The binder covers a helical face of a gene transfer agent family protein from an unclassified Mesorhizobium, along with a neighboring strand and a loop near the C-terminus.

Target sequence: MSASDKFTVAAHFGDGDKDFCLKSKTGDSLDLLRELERKFDAGIFVLFRQIYSGTYRLDVIREVIRTGLIGGGATTQEAAALIKTYFDHEPLTEHAALALEVLGAILFGKGEAVPAEFAA

Starting nanobody, numbered sequentially along the chain: QVQLQESGGGLVQAGDSLRLSCTTSGSPISNLAMGWFRQAPGEEREFGASITLSGRTNYADSVKGRFTISRDNAKNTVYLQMNSLKAEDTAVYYCAAAVTFGDLREEAVDYWGQGTQVTVSS

Backbone model:
């Protein structure tokens, strides 16, 4: 079952084009988001603002990408392997841009205008 | 406040190439979806090309294969390389930027440049 286009980001990562979505395919659709909140002890909007403002921790952007791959259809093993193999191949700021897009899609929907005050 | 400044427009002959640049101030483009729109005399402004934060590009059918959008986040600059130009490409070209996550749509644009004239003579 494909994820909704509204919340799924298609982007290049590692060896090809991948889908990223922070909705879970199984169980409660919000489980992936709750895992992110639990892991970092922070709300999803806080994580988004950290990435937007450049105050993110490395692990946040890595985990958003890994979790997005899983919601986009990768198995946990596939997502882990992609991260292990390719995350070190690009500057962190390129990963931050992808992570921001992935979080932005789930928060606002793709293509929607976002008032600047939400990003501050 | 974000401001966009286009450059590189001018008069060229059909078949020529031209590269437009758009430099931002007030915010890094790494947080912005970027794009180019164009408006011919007497026409509505139309989408030309866009590039997402992660670098994925989208093009209007009329320019696909001839135009290439790219971004250089370190220079706060987005480019539009225009090859095989035609008379119908004559227009004012506008740089556009938005805080949006996905393909840039005109109604989501937060910031517009002043435009740069491109004229293609036959």
């Amino acid at each position: 079952m494909s994820a909704s286009d509204k919340f799924t980001v298609a982007a290049h990562f590692g060896d090809g084009d991948k889908d990223f979505c922070l909705k879970s395919k199984t169980g409660d659709s919000l489980d992936l988001l709750r895992e992110l909140e639990r892991k970092f002890d922070a709300g999803i909007f806080v994580l988004f603002r950290q990435i937007y403002s450049g105050t993110y921790r490395l692990d946040v952007i890595r985990e958003v990408i890994r979790t997005g791959l899983i919601g986009g259809g990768a198995t946990t093993q596939e997502a882990a392997a992609l991260i292990k193999t390719y995350f070190d191949h690009e500057p962190l700021t390129e990963h931050a841009a992808l992570a921001l897009e992935v979080l932005g899609a789930i928060l606002f929907g793709k293509g929607e205008a976002v008032p600047a005050e939400f990003a501050a | 406040q974000v401001q966009l400044q286009e450059s590189g427009g001018g008069l060229v002959q059909a078949g020529d190439s031209l590269r437009l640049s758009c430099t931002t101030s007030g915010s890094p483009i790494s947080n912005l979806a970027m794009g180019w729109f164009r408006q011919a005399p007497g026409e509505e402004r139309e989408f030309g090309a866009s590039i997402t934060l992660s670098g994925r590009t989208n093009y209007a059918d009329s320019v696909k294969g001839r135009f290439t959008i790219s971004r250089d986040n370190a220079k706060n600059t987005v480019y539009l390389q225009m090859n095989s130009l035609k008379a119908e490409d004559t227009a004012v070209y506008y740089c556009a930027a938005a805080v949006t996550f996905g393909d840039l749509r005109e109604e989501a644009v937060d910031y517009w440049g002043q435009g740069t004239q491109v004229t293609v003579s036959s």

All structures and binding outcomes here are computed, and none is measured.

## CDR2 and CDR3 threonines

True or false: the Thr52→Ser/Thr100→Ser mutant would outperform the starting nanobody? False; it is predicted to bind far worse, with no reliable docking. Binder Thr52 only grazes target Glu101, while binder Thr100 hydrogen-bonds to the backbone of target Gly111 and Glu112. Serine keeps the hydroxyl, so a missing methyl group may matter at either site.

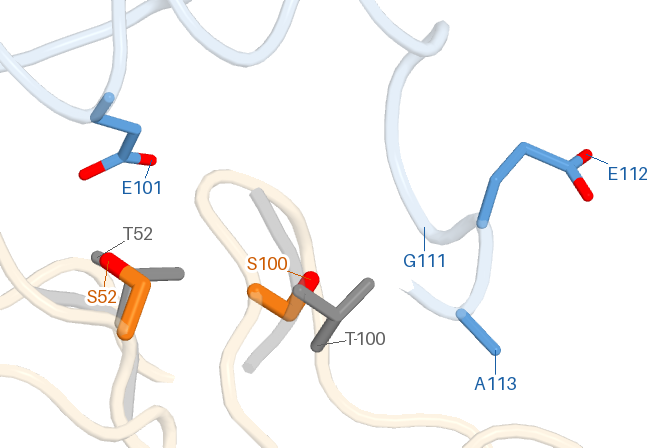
Thr52→Ser/Thr100→Ser, laid onto the earlier pose near target Glu101, Gly111 and Glu112, with old side chains gray, new ones orange and target residues blue. Throughout, dashed lines are the polar contacts of just the one model drawn; only those that persist from model to model count as bonds in the text.

## CDR3 position 110

Is Asp110→Gln an upgrade or a downgrade? A large predicted upgrade, and it is kept. The aspartate hardly reaches target Val114, whereas glutamine hydrogen-bonds to its backbone and rests against target Ala113. A longer, neutral side chain apparently suits this loop, even though binder Thr100 loses its bond to target Gly111.

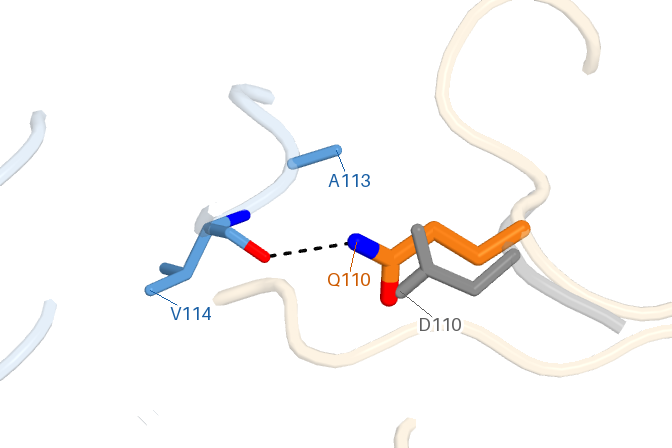
Asp110→Gln beside target Ala113 and Val114.

## Positions 31 and 100

If built, would Asn31→Leu/Thr100→Pro beat the best design so far? Probably not; it models far worse and finds no convincing placement. In CDR1, Asn31 hydrogen-bonds to the backbone of target Tyr52, as binder Thr100 does to that of target Glu112. Neither replacement side chain can make such a bond, and proline may also distort CDR3.

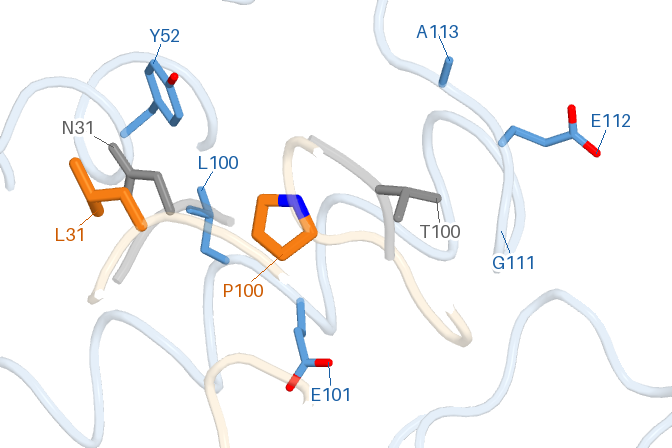
Asn31→Leu/Thr100→Pro near target Tyr52, Leu100 and Glu112.

## Positions 30 and 52

True or false: Ser30→Thr/Thr52→Arg would outperform the best design so far? True, by prediction, and both changes carry forward. Thr30 settles against target Ala97, which serine only brushes. Arg52 turns a glancing contact with target Glu101 into a salt bridge and hydrogen-bonds to the backbone of target Ala10. Charge pairing plausibly helps, though the two changes cannot be separated.

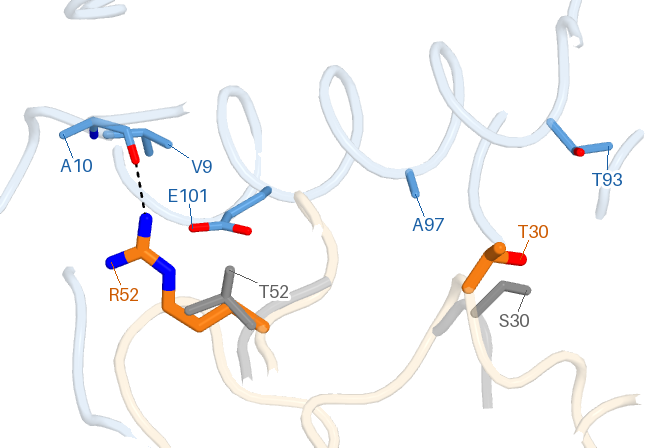
Ser30→Thr/Thr52→Arg with target Ala10, Ala97 and Glu101.

## CDR1 and CDR3 together

Is Thr30→Glu/Phe101→Ile an upgrade or a downgrade? A steep predicted downgrade, with no dependable complex. Binder Phe101 nestles among target Phe48, Leu100, Glu101, Gly104, Phe108 and Val114, a largely nonpolar pocket that isoleucine may fill poorly. Glu30 also brings charge to a position facing nonpolar target Ala97.

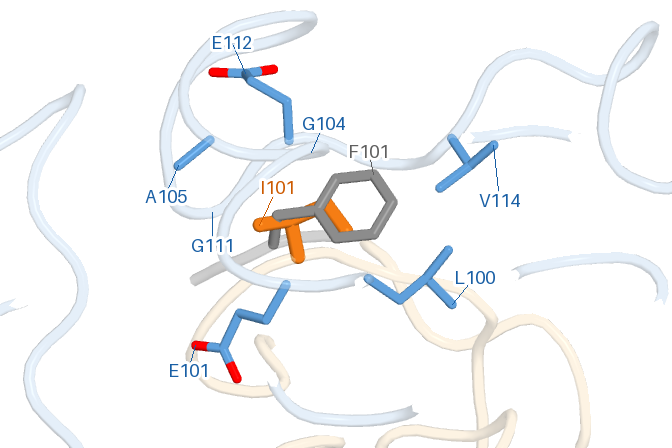
Thr30→Glu/Phe101→Ile near target Leu100, Gly104 and Val114.

## Positions 30 and 101

Would Thr30→Pro/Phe101→Leu, once made, beat the best design so far? Probably not; it is predicted to fall far short, again without credible docking. Leucine is hydrophobic but lacks the broad ring that meets target Phe48 and Phe108. Proline could also bend CDR1 away from target Ala97.

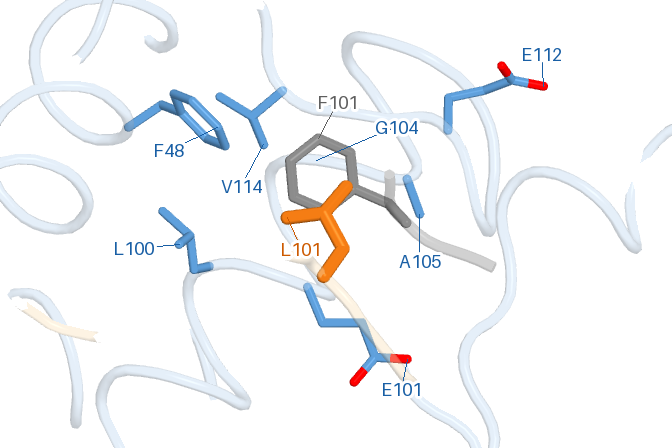
Thr30→Pro/Phe101→Leu, showing position 101 near target Phe48, Leu100 and Val114.

## CDR2 position 54

True or false: Ser54→Tyr would outperform the best design so far? False; predicted binding is far worse. Tyrosine reaches target Ala11, Glu94, Ala97 and Leu98 and bonds to the backbone of target His12, but gives up serine's side-chain hydrogen bond to target Glu101. Binder Thr30 and Leu53 both lose target Ala97, suggesting that the bulky ring displaces its neighbors.

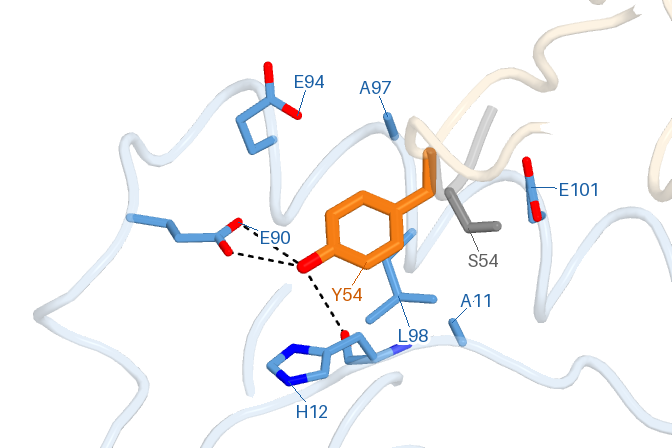
Ser54→Tyr among target Ala11, His12, Glu94, Leu98 and Glu101.

## CDR1 position 30

Is Thr30→Ile an upgrade or a downgrade? A downgrade, according to the model. Isoleucine leaves target Ala97 and merely skims target Thr93, while binder Asn31, Leu53 and Val99 each lose some packing. The larger side chain seems to fit this edge less well.

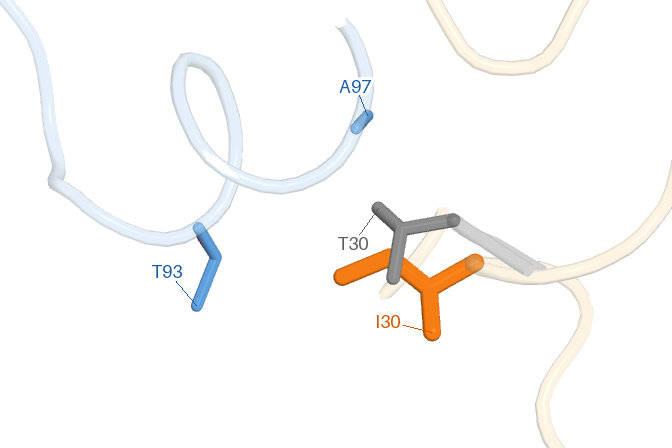
Thr30→Ile beside target Thr93 and Ala97.

## Two CDR3 aromatics

Assuming Phe101→Thr/Tyr111→Trp were built, would it beat the best design so far? Probably not; the prediction is far worse. Trp111 retains the tyrosine's contact with target Ala119. Binder Thr101, however, keeps only target Glu101 and Gly104 from the pocket, making the lost hydrophobic packing the likelier cause.

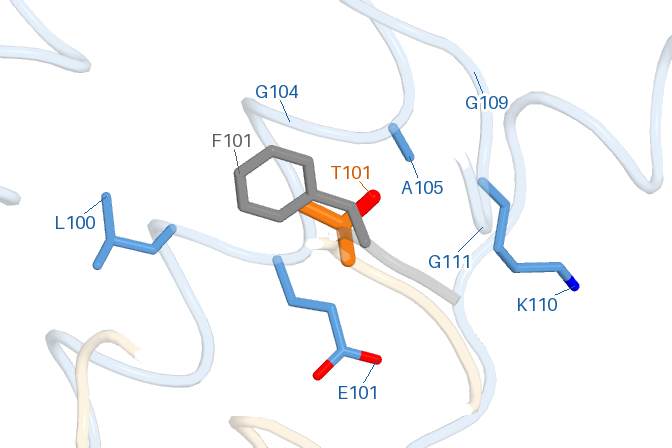
Phe101→Thr/Tyr111→Trp, showing position 101 near target Leu100, Glu101 and Gly104.

## Positions 99 and 102

True or false: Val99→Met/Gly102→Tyr would outperform the best design so far? False; it models far worse, with no trustworthy binding arrangement. Binder Val99 pairs backbones with target Val114, and binder Gly102 lies just beside target Lys110 and Gly111. Added bulk at either site could disturb this meeting of loops.

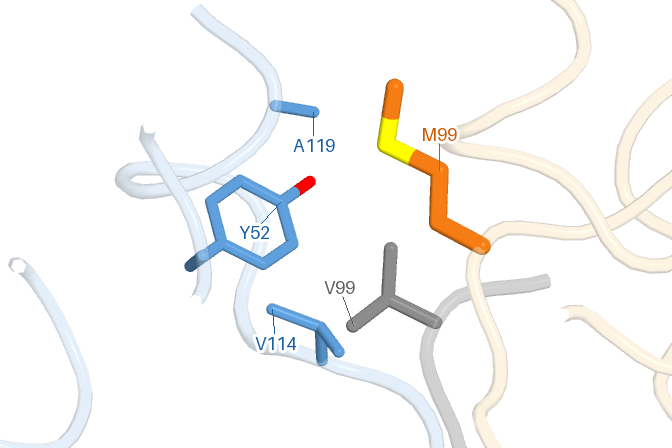
Val99→Met/Gly102→Tyr, showing position 99 near target Tyr52, Val114 and Ala119.

## Positions 52 and 111

Is Arg52→Asn/Tyr111→Val an upgrade or a downgrade? A large predicted downgrade. Asparagine hydrogen-bonds to target Glu101 but forfeits the salt bridge and the bond to target Ala10. Binder Val111 no longer holds target Ala119, so both shorter side chains may contribute.

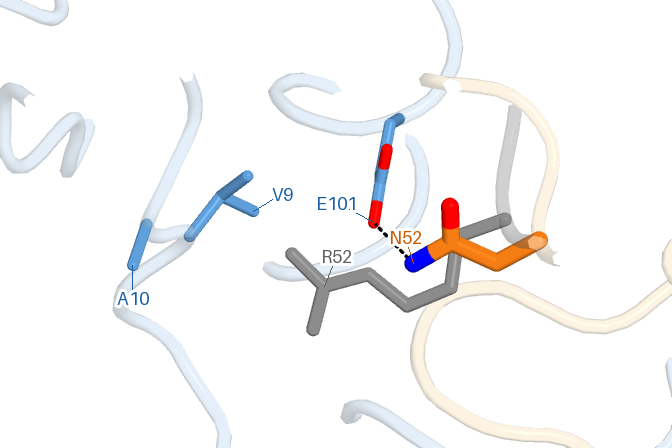
Arg52→Asn/Tyr111→Val, showing position 52 near target Val9, Ala10 and Glu101.

## CDR3 position 105

If made, would Arg105→His beat the best design so far? Probably not; they are predicted to be about even, and arginine stays. Both hydrogen-bond to the backbone of target Gly111, which suggests that arginine's length and charge add little here.

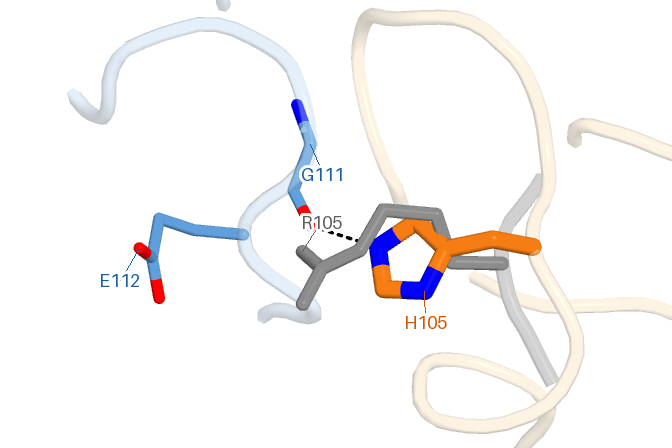
Arg105→His beside target Gly111 and Glu112.

## Positions 52 and 101

True or false: Arg52→Lys/Phe101→Tyr would outperform the best design so far? False; it is expected to bind far worse. Lysine preserves the salt bridge to target Glu101 but loses the bond to target Ala10. Tyrosine keeps most pocket contacts, trading target Leu100 for a hydrogen bond to the backbone of target Gly109. These modest shifts do not fully explain so large a drop.

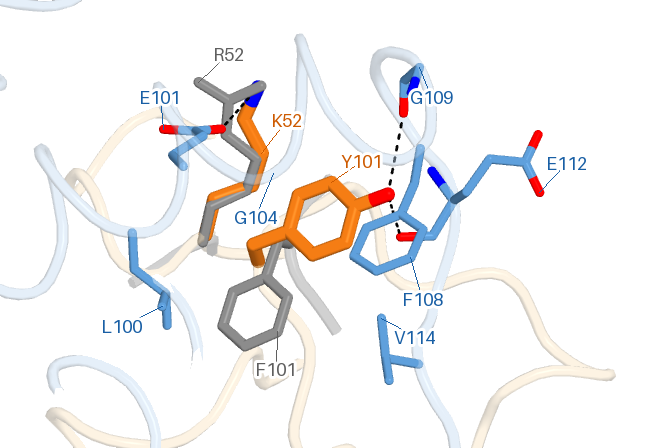
Arg52→Lys/Phe101→Tyr near target Glu101, Phe108 and Gly109, with the old binder laid onto the new pose.

## Positions 53 and 108

Is Leu53→Met/Ala108→Leu an upgrade or a downgrade? A predicted upgrade, and both changes are kept. Met53 maintains leucine's contacts with target Ala97, Leu100 and Glu101. Binder Leu108 lies against target Gly111, Glu112 and Ala113, a stretch that alanine scarcely reaches. That extra coverage may account for the gain, although binder Phe101 shifts toward target Ala105 and away from Leu100 and Val114.

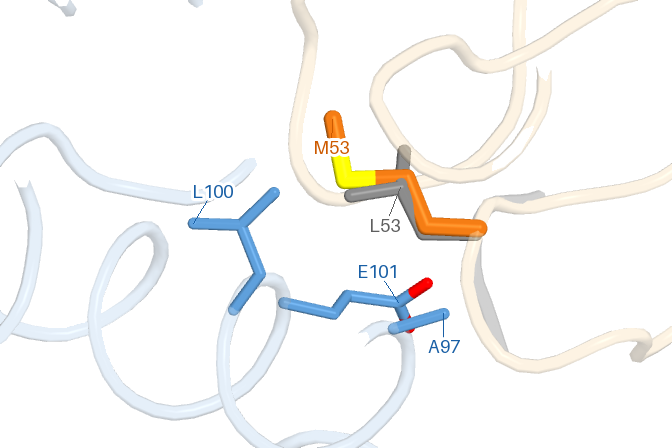
Leu53→Met/Ala108→Leu, showing position 53 against target Ala97, Leu100 and Glu101.

## Positions 30 and 99

Assuming Thr30→Arg/Val99→Phe were built, would it beat the best design so far? Probably not; it is predicted to fall short. Phe99 keeps the backbone pairing with target Val114 and adds target Phe48, Tyr52 and Ala119. However, Arg30 only grazes target Ala97 and binder Met53 loses it, which may outweigh the new contacts.

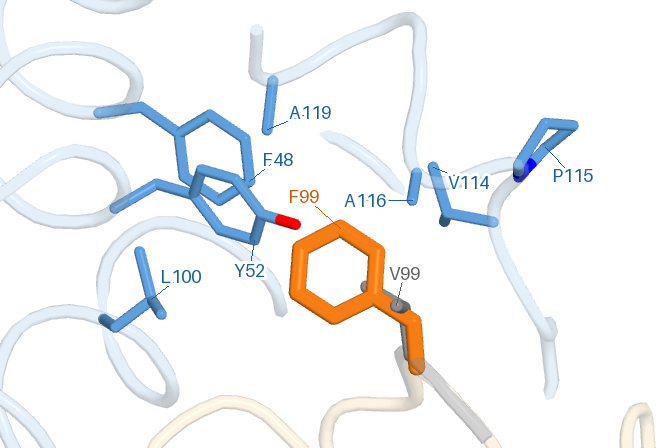
Thr30→Arg/Val99→Phe, showing position 99 among target Phe48, Tyr52, Val114 and Ala119.

## What the target wants

The best design overall carries Ser30→Thr/Thr52→Arg/Leu53→Met/Ala108→Leu/Asp110→Gln. It is predicted to bind far better than the starting nanobody, with a confidently modelled interface.

Final sequence: QVQLQESGGGLVQAGDSLRLSCTTSGSPITNLAMGWFRQAPGEEREFGASIRMSGRTNYADSVKGRFTISRDNAKNTVYLQMNSLKAEDTAVYYCAAAVTFGDLREELVQYWGQGTQVTVSS

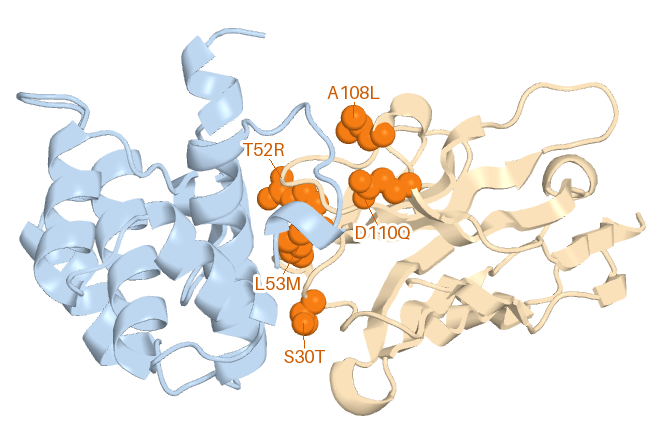
The final complex, with the target pale blue, the binder pale orange and side chains that differ from the start as orange spheres.

Around target Glu101 and Ala97, the predictions favor arginine at binder position 52 for charge pairing, small polar Ser54, nonpolar Met53 and compact Thr30. Nearby, binder Asn31 bonds to the backbone of target Tyr52.

In CDR3, they favor Phe101 in the pocket lined by target Phe48, Gly104 and Phe108, although every replacement came with a second change. Along the target's C-terminal loop, they favor backbone hydrogen bonds from binder Val99, Thr100 and neutral Gln110, with nonpolar cover from Leu108. Binder position 105 accepts arginine or histidine.

The predictions discourage extra bulk at binder positions 30 and 54 and, less certainly, shortening Arg52 or replacing Thr100 or Phe101. New contacts seem to offer little when they cost the binder its fit against target Ala97 and Glu101.